# Substitutions in a nanobody against a Sphingomonas DUF2147 protein

The target, a DUF2147 domain-containing protein from Sphingomonas: MPAMVVAYLFALAAQAAAPGIEGRWANPKRSVVMVIAPCGAQLCGTVEEASDKAKADARKGTAQLVGSQLLTEVRPVASGRWQGKLFVPDKRMRVTAKLQLTDAGQLKVSGCALGKSLCKTQVWTRQ

The starting nanobody: QVQLQESGGGLVQAGGSLRLSCAASGFISSISMVGWYRQAPGKEREFVAAILSRPFTIYADSVKGRFTISRDNAKNTVYLQMNSLKPEDTAVYYCAADKEGSLNSPSYWGQGTQVTVSS

This is the structural model for those sequences.
Amino acid sequence: MPAMVVAYLFALAAQAAAPGIEGRWANPKRSVVMVIAPCGAQLCGTVEEASDKAKADARKGTAQLVGSQLLTEVRPVASGRWQGKLFVPDKRMRVTAKLQLTDAGQLKVSGCALGKSLCKTQVWTRQ
Amino acid sequence: QVQLQESGGGLVQAGGSLRLSCAASGFISSISMVGWYRQAPGKEREFVAAILSRPFTIYADSVKGRFTISRDNAKNTVYLQMNSLKPEDTAVYYCAADKEGSLNSPSYWGQGTQVTVSS
């Protein structure tokens, strides 16, 4: 009896969660779908789906793109902003990633190599 | 420590179905990923399917549409429902888990269960 009441109350409370970056995201070309989800105390981004082209391009850095963690150690650093590590398989690079959730619900993912000298930003769309 | 125990392997005819179970025990509250991997004789171990938080699921291309991973939190058990089995699915199937969500290098492994699909 008590366990039933507790389960019911927790289910109702879960409906009020504020928007965040967890979920499924497609890159600009829509060739990769990445899932952002908890991984320990932080967030990680893992490839759920990828086109044949994306897999071929990534073979330099990984034999198996589906299941690869593109984002690791993602943590909040300010309101609407996160920071972590980004793996770029086709370049065999790991860089610091900055993530921003825009008002329109898009995810800006920025990575810079050589400190801040070479920066690229992609806008990912929630699925 | 986390302990993983697979069960449900066996011999099945092509086109058949099998359900694998992975019971987890120990310090499981910190686990972010539970997955299934397989290794056929003479081949490298390969990823099959994983379940993450919320829960999100990820499948290798070779099993999409045929296999379904699911979780029963009350029993701390993850299942792999394998339908439309092919001889190419013959392998030792391993349950694996990770605290940091790594699918490439999971920290905890079961002992494996044999699945044999005859033509």
């Amino acid at each position: 009896m008590p366990a039933m009441v507790v389960a019911y109350l927790f289910a109702l409370a879960a409906q009020a969660a504020a928007p965040g970056i967890e979920g499924r995201w497609a890159n600009p070309k829509r060739s990769v779908v990445m899932v952002i989800a908890p991984c320990g105390a932080q967030l990680c981004g893992t490839v759920e789906e990828a086109s044949d082209k994306a897999k071929a391009d990534a073979r330099k850095g990984t034999a198996q793109l589906v299941g690869s963690q593109l984002l690791t150690e993602v943590r909040p650093v300010a309101s609407g902003r996160w920071q972590g590590k980004l793996f770029v398989p086709d370049k065999r690079m790991r860089v610091t990633a900055k993530l921003q959730l825009t008002d329109a619900g898009q995810l800006k993912v920025s990575g810079c190599a050589l400190g801040k000298s070479l920066c690229k930003t992609q806008v990912w769309t929630r699925q | 420590q986390v302990q993983l125990q697979e069960s449900g392997g066996g011999l099945v005819q092509a086109g058949g179905s099998l359900r694998l179970s992975c019971a987890a025990s120990g310090f499981i509250s910190s686990i972010s990923m539970v997955g299934w991997y397989r290794q056929a004789p003479g081949k490298e171990r390969e990823f099959v399917a994983a379940i993450l938080s919320r829960p999100f699921t990820i499948y290798a291309d070779s099993v999409k549409g045929r296999f379904t991973i699911s979780r029963d939190n009350a029993k701390n058990t993850v299942y792999l429902q394998m339908n439309s089995l092919k001889p190419e699915d013959t392998a030792v199937y391993y349950c694996a888990a990770d605290k940091e969500g790594s699918l490439n290098s999971p920290s905890y492994w079961g002992q494996g269960t044999q699945v044999t699909v005859s033509s």

The site is a set of target strands and their adjoining loops. From the binder's CDR2, Phe56 lies across target Gly23, Arg24, Val35 and Ala37, Ile58 rests on Thr46 and Glu48, and Ser53 and Arg54 meet Pro38. Binder Ser32, in CDR1, sits against target Cys39, while CDR3 reaches Gly40, Gly67 and Gln69, largely through its backbone. Salt bridges join binder Arg54 to target Glu22 and binder Asp61 to target Lys55.

Numbering runs sequentially along each chain and follows no antibody scheme. All structures and binding outcomes here are predicted, not measured. Each substitution is made in the parent, meaning the best design so far.

1. For this binder, I58W is predicted to hinder binding severely. Ile58 in CDR2 rests against Thr46 and Glu48 on a target strand, and with tryptophan there the nanobody has no reliable placement. The likely trouble is bulk, since an indole needs much more room than a compact, branched side chain.

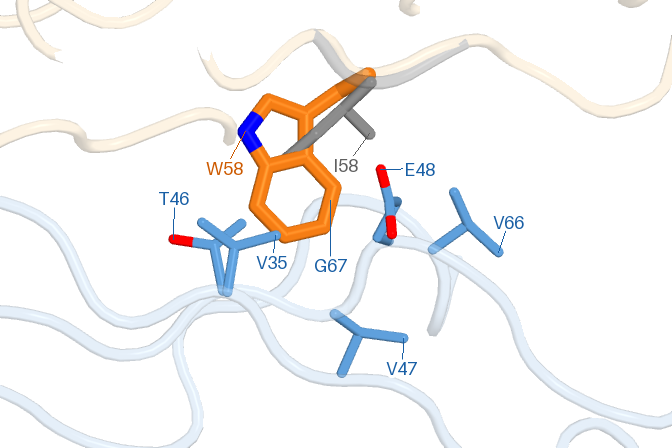
I58W laid onto the parent's pose near target Thr46, Val47 and Glu48, with the old side chain gray, the new one orange and target residues blue. These views use one predicted model apiece and draw its polar contacts as dashes; the text follows the consensus of the predictions, so the two can differ.

2. Consider S102A. Relative to the parent, the predicted affinity is lowered. Ser102 in CDR3 only grazes target Gln69, yet removing its hydroxyl leaves the binding mode uncertain. So light a contact hardly explains the loss, though the hydroxyl may help shape the loop.

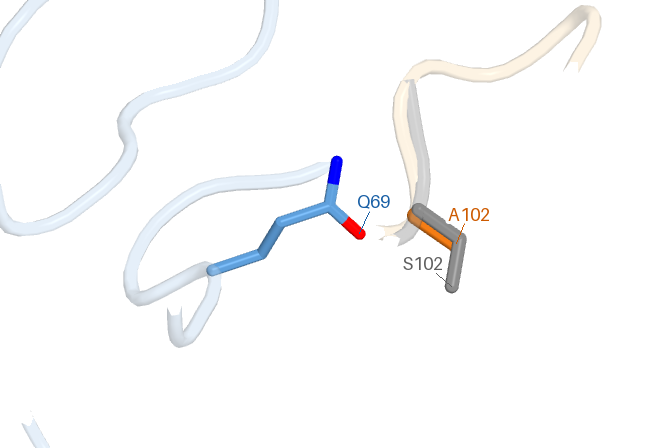
S102A in the binder, beside target Gln69.

3. It seems that F56M, when placed in the parent, is strongly unfavorable to modelled binding. The CDR2 phenyl ring covers target Gly23, Arg24, Val35 and Ala37, whereas the methionine variant finds no convincing position. Methionine is hydrophobic too, so what is missing is probably the broad, rigid face of the ring.

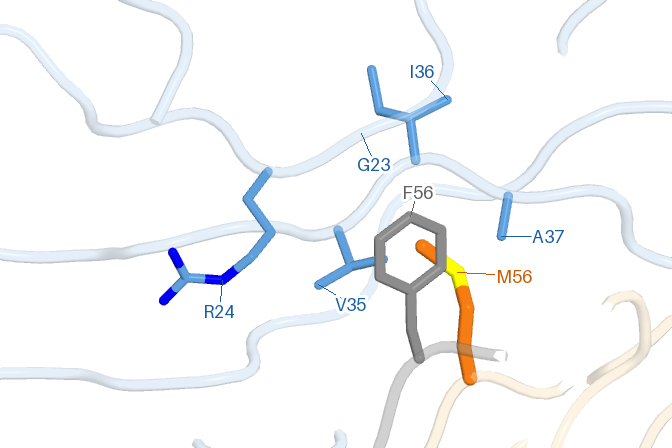
F56M with target Gly23, Arg24, Val35 and Ala37.

4. The K99D mutant looks like a long step backward in the prediction. Lys99 in CDR3 hydrogen-bonds to target Gly40, backbone to backbone. Aspartate could in principle do the same, so that contact doesn't explain why the complex becomes ill-defined. Reversing the charge may disturb the loop itself.

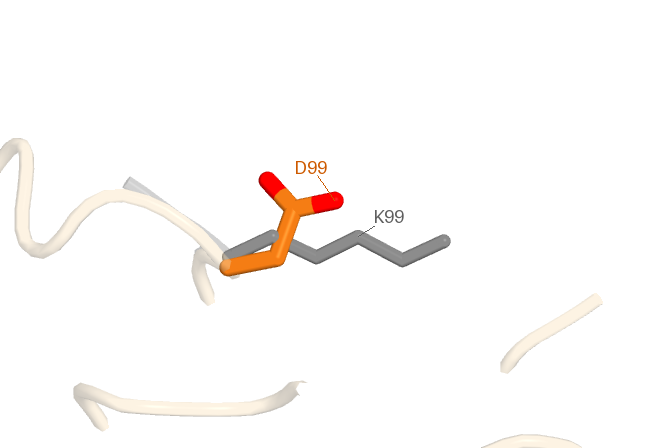
K99D laid onto the parent's pose, with no target residue near enough to draw.

5. Variant S53V, modelled against the target, shows essentially no change in affinity. The nanobody does sit differently, however: Ser53 in CDR2 lies against target Pro38, while Val53 meets target Lys91. This is an alternative arrangement of similar merit, which says little about how valine suits the original spot. The parent keeps its serine.

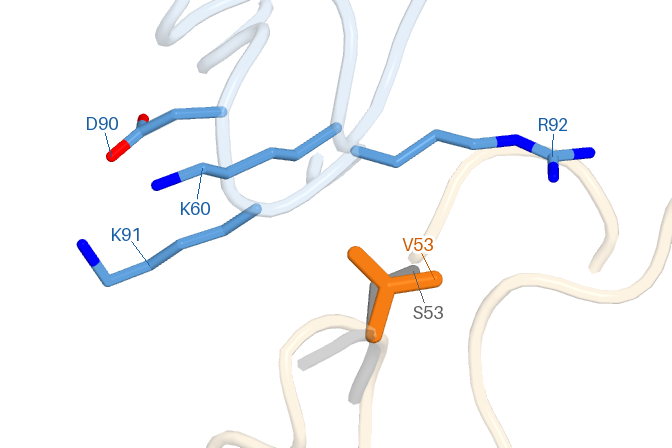
S53V near target Lys60, Asp90, Lys91 and Arg92, with the parent laid onto the new pose.

6. S102Y is expected to hinder binding badly. Serine's glancing contact with target Gln69 gives way to a complex with no dependable geometry. A phenol ring may crowd this part of CDR3, and since alanine also loses ground, the position seems to suit something both small and polar.

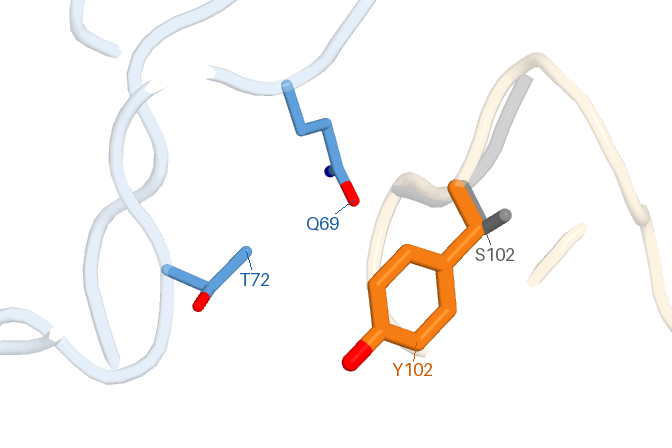
S102Y laid onto the parent's pose, beside target Gln69 and Thr72.

7. Consider G101L. Computed affinity falls far below the parent's. Gly101 in CDR3 offers a backbone hydrogen bond to target Gln69, and the leucine variant cannot be placed with any certainty. Glycine takes up little room and allows backbone angles that other residues resist, and either property could matter here.

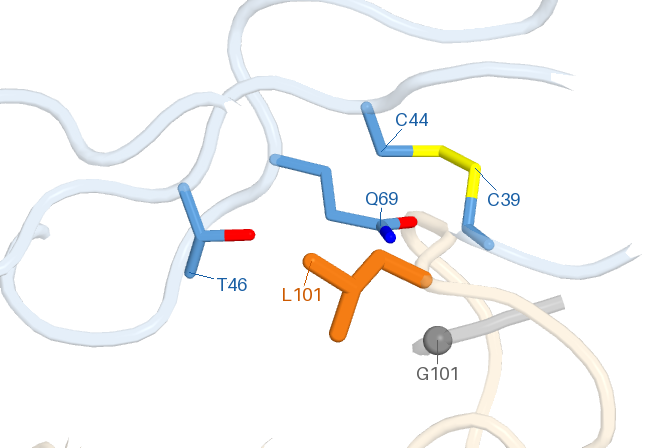
G101L laid onto the parent's pose, with target Cys39, Cys44, Thr46 and Gln69.

8. It seems that G101P is highly unfavorable to predicted binding. Where glycine bonds to target Gln69, proline leaves no trustworthy interface to inspect. Its ring restricts the backbone and removes the amide hydrogen, which fits the idea that this loop needs glycine's freedom.

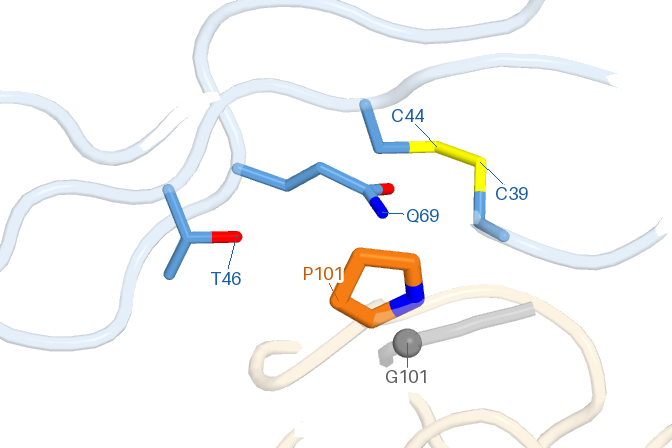
G101P with target Cys39, Cys44, Thr46 and Gln69.

9. The F56Y mutant looks like an improvement in modelled binding. The nanobody shifts, and the ring stays on target Gly23, Val35 and Ala37 while leaving Arg24. Tyrosine preserves the aromatic face and adds a hydroxyl that may suit the polar edge of this patch, although no new hydrogen bond appears to account for the gain. F56Y is carried forward.

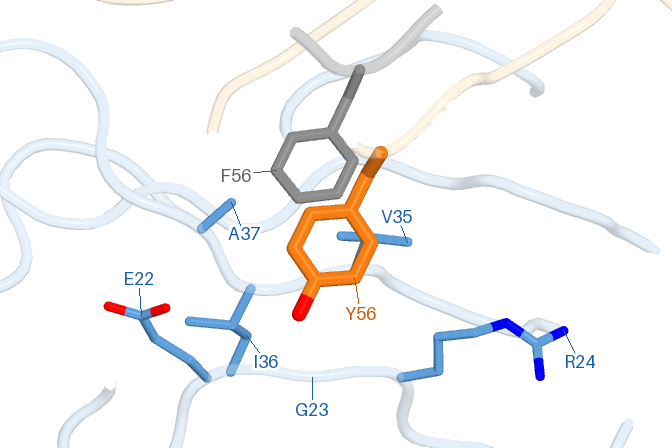
F56Y among target Glu22, Gly23, Arg24, Val35 and Ala37.

10. Variant Y56L, set against the new parent, shows a large loss in predicted affinity. Tyrosine spans target Gly23, Val35 and Ala37, but leucine yields no settled complex. With methionine faring similarly, hydrophobicity alone looks insufficient. Such small target residues probably form a shallow surface that a flat ring covers best.

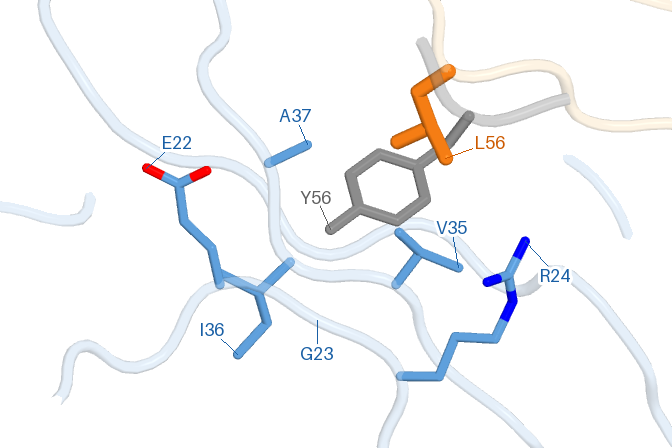
Y56L with target Gly23, Arg24, Val35 and Ala37.

11. For this binder, L52Q is computed to hinder binding greatly. Leu52 in CDR2 only brushes target Thr46, yet with glutamine the nanobody's position becomes doubtful. That contact is too slight to explain the effect. Perhaps leucine supports the neighboring loops in a way that a polar amide cannot.

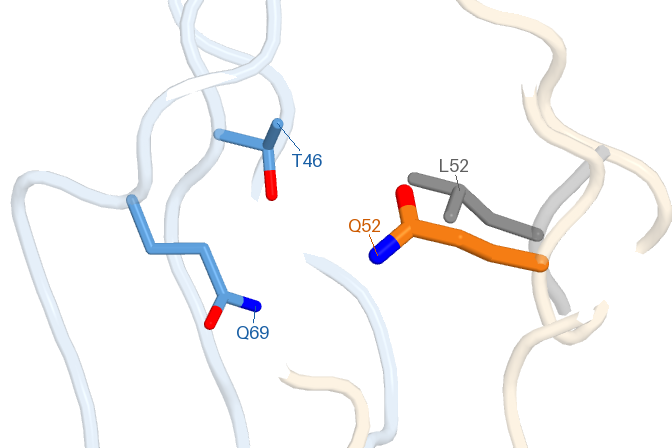
L52Q beside target Thr46 and Gln69.

12. Consider L52D. Relative to the parent, the expected affinity is sharply lowered. Leucine's light touch on target Thr46 is replaced by no clear binding mode at all. If this position is partly buried, a carboxylate would pay heavily for shedding its water.

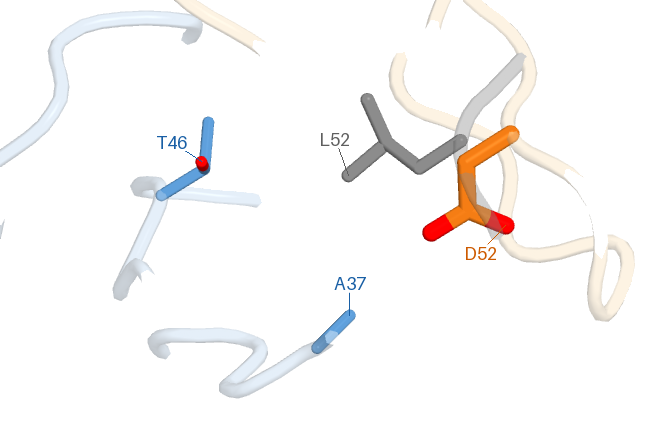
L52D laid onto the parent's pose, near target Ala37 and Thr46.

13. L52T, when placed in the parent, seems very unfavorable to computed binding. Leucine just reaches target Thr46, and the shorter, β-branched threonine gives no reliable complex. Glutamine, aspartate and threonine differ in shape but are all more polar than leucine, suggesting that its nonpolar bulk is what counts.

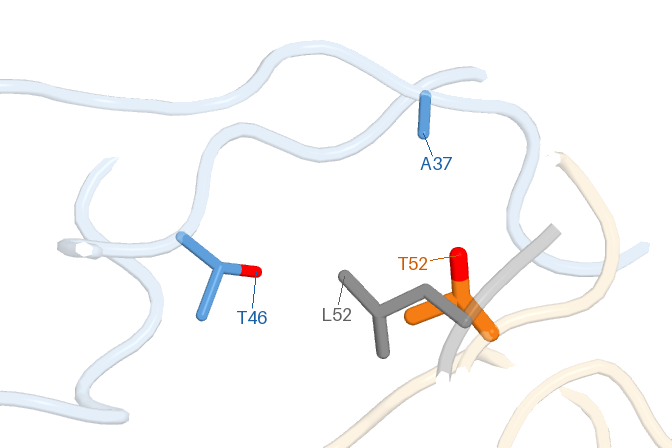
L52T overlaid on the parent's pose, with target Ala37 and Thr46.

14. The G101P mutant, now made in the Tyr56 parent, looks like a major step backward in the prediction. Gly101 still hydrogen-bonds through its backbone to target Gln69, and proline again leaves the placement unresolved. The gain in CDR2 apparently does nothing to relax this demand in CDR3.

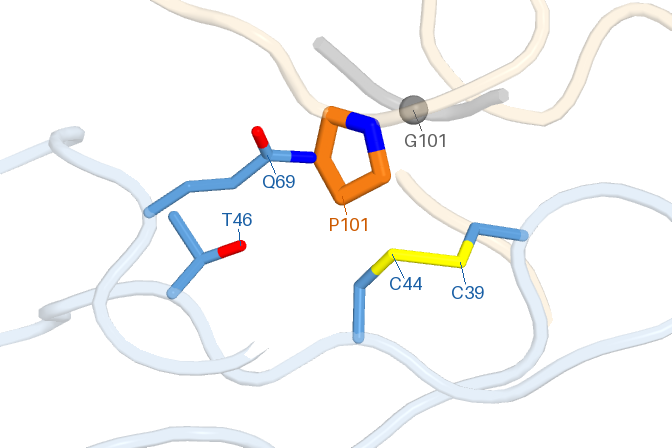
G101P shown alongside target Cys39, Cys44, Thr46 and Gln69.

15. Variant S53P, modelled against the target, shows a gain in affinity. In this parent Ser53 both leans on target Pro38 and hydrogen-bonds to its backbone. Proline gives up the bond but keeps the packing, and as the nanobody shifts, binder Ser32 gains a hydrogen bond to the backbone of target Gly40. A stiffer CDR2 and a nonpolar partner for Pro38 may both contribute. S53P joins F56Y in the parent.

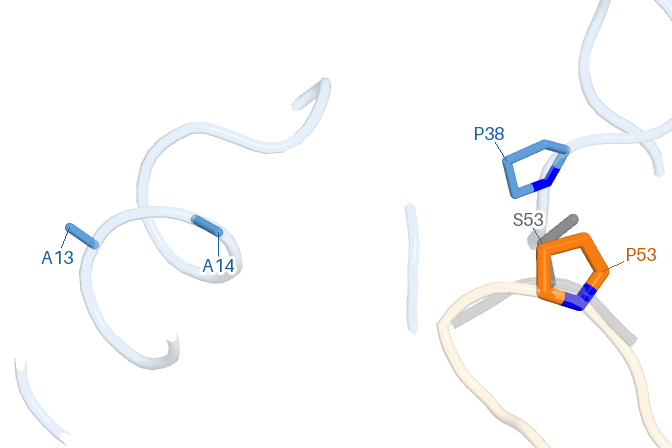
S53P with target Ala13, Ala14 and Pro38.

16. L103T is predicted to hinder binding substantially. Leu103 in CDR3 lies on target Gly67, whereas threonine holds no consistent contact. The pose shifts and the losses spread: binder Ser32 leaves target Cys39, binder Ile58 leaves target Glu48, and binder Lys99 loses its backbone bond to target Gly40. Leucine's longer, nonpolar side chain may help seat the whole loop.

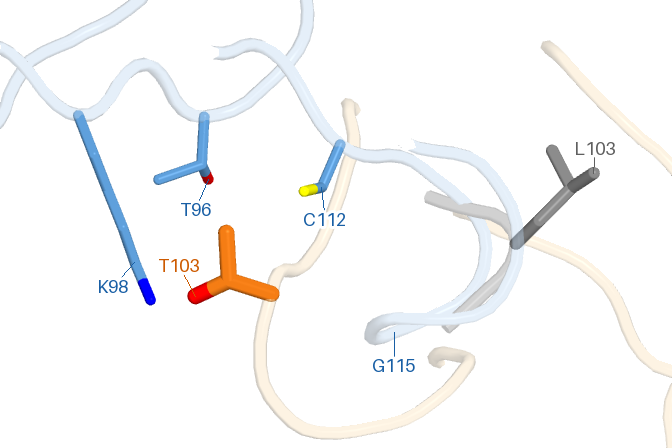
L103T near target Thr96, Lys98, Cys112 and Gly115, with the parent laid onto the new pose.

17. Consider E100D. Relative to the parent, the predicted affinity is raised. Glu100 in CDR3 bonds through its backbone to target Gln69, while Asp100 merely skims Cys39 and Gly40. Elsewhere, binder Ser32, Lys99 and Leu103 give up their contacts with target Cys39, Gly40 and Gly67, respectively. In exchange, the binder's framework Phe47 settles onto target Val66 and Gly67 and makes a backbone hydrogen bond to Gln64. The charge is unchanged, so the shorter side chain probably acts by rearranging CDR3 and letting the framework approach. E100D is carried forward.

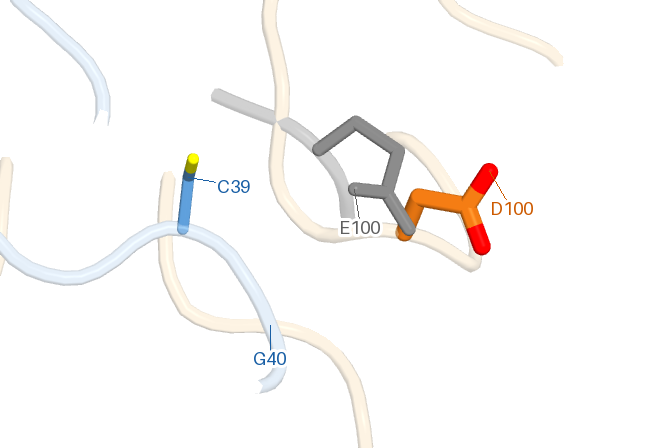
E100D beside target Cys39 and Gly40.

18. It seems that G101R, placed in this parent, is strongly unfavorable to modelled binding. Gly101 now sits at the fringe of target Cys39 and Gly40, and arginine, for all its reach, finds no lasting partner. As with leucine and proline, the cost plausibly comes from losing glycine's small size or flexibility.

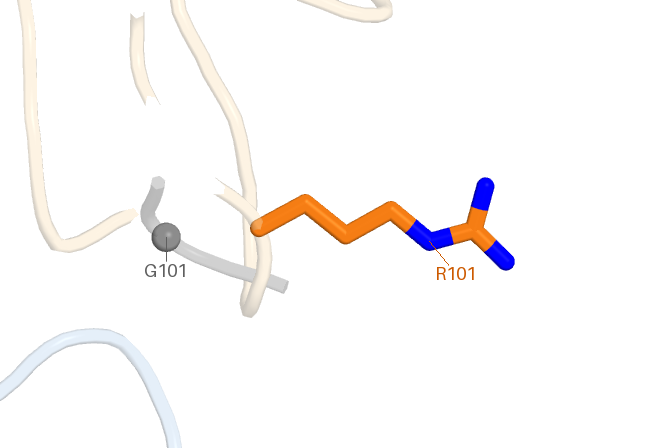
G101R with the parent laid onto the new pose and no target residue close enough to draw.

The best design overall is S53P+F56Y+E100D, which is predicted to bind far better than the start and has a confidently modelled interface.

Its sequence: QVQLQESGGGLVQAGGSLRLSCAASGFISSISMVGWYRQAPGKEREFVAAILPRPYTIYADSVKGRFTISRDNAKNTVYLQMNSLKPEDTAVYYCAADKDGSLNSPSYWGQGTQVTVSS

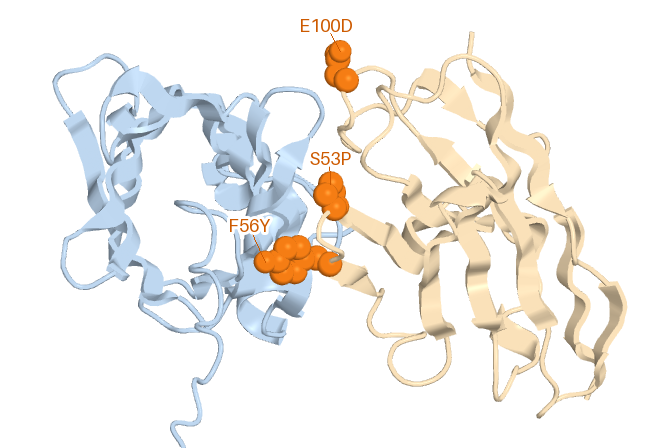
The whole final complex, with the target pale blue, the binder pale orange and the side chains of S53P+F56Y+E100D as orange spheres.

The predictions favor a binder that lays a largely nonpolar CDR2 across the target's strands. Position 56 wants an aromatic ring over target Arg24, Val35 and Ala37, with tyrosine ahead of phenylalanine. Leucine suits position 52, which in the final complex also rests on Val35 and Ala37. Proline suits position 53, against target Pro38, and compact isoleucine suits position 58, along target Thr46, Val47 and Glu48.

Around this core, binder Ser32 bonds to the backbone of target Gly40, binder Met33 meets target Cys39, and framework Phe47 covers target Val66 and Gly67. Binder Arg54 and Asp61 keep their salt bridges to target Glu22 and Lys55. None of these surrounding positions is varied, so their preferences remain untested.

In CDR3, where Leu103 and Asn104 end up engaging target Gln69, loop shape appears to matter more than side-chain contact. The predictions favor Lys99, Asp100, Gly101, Ser102 and Leu103, and they argue against reversing the charge at 99, adding a side chain at 101, placing alanine or tyrosine at 102, or shortening 103 to threonine. In CDR2, they disfavor polar residues at 52, nonaromatic replacements at 56 and the bulk of tryptophan at 58.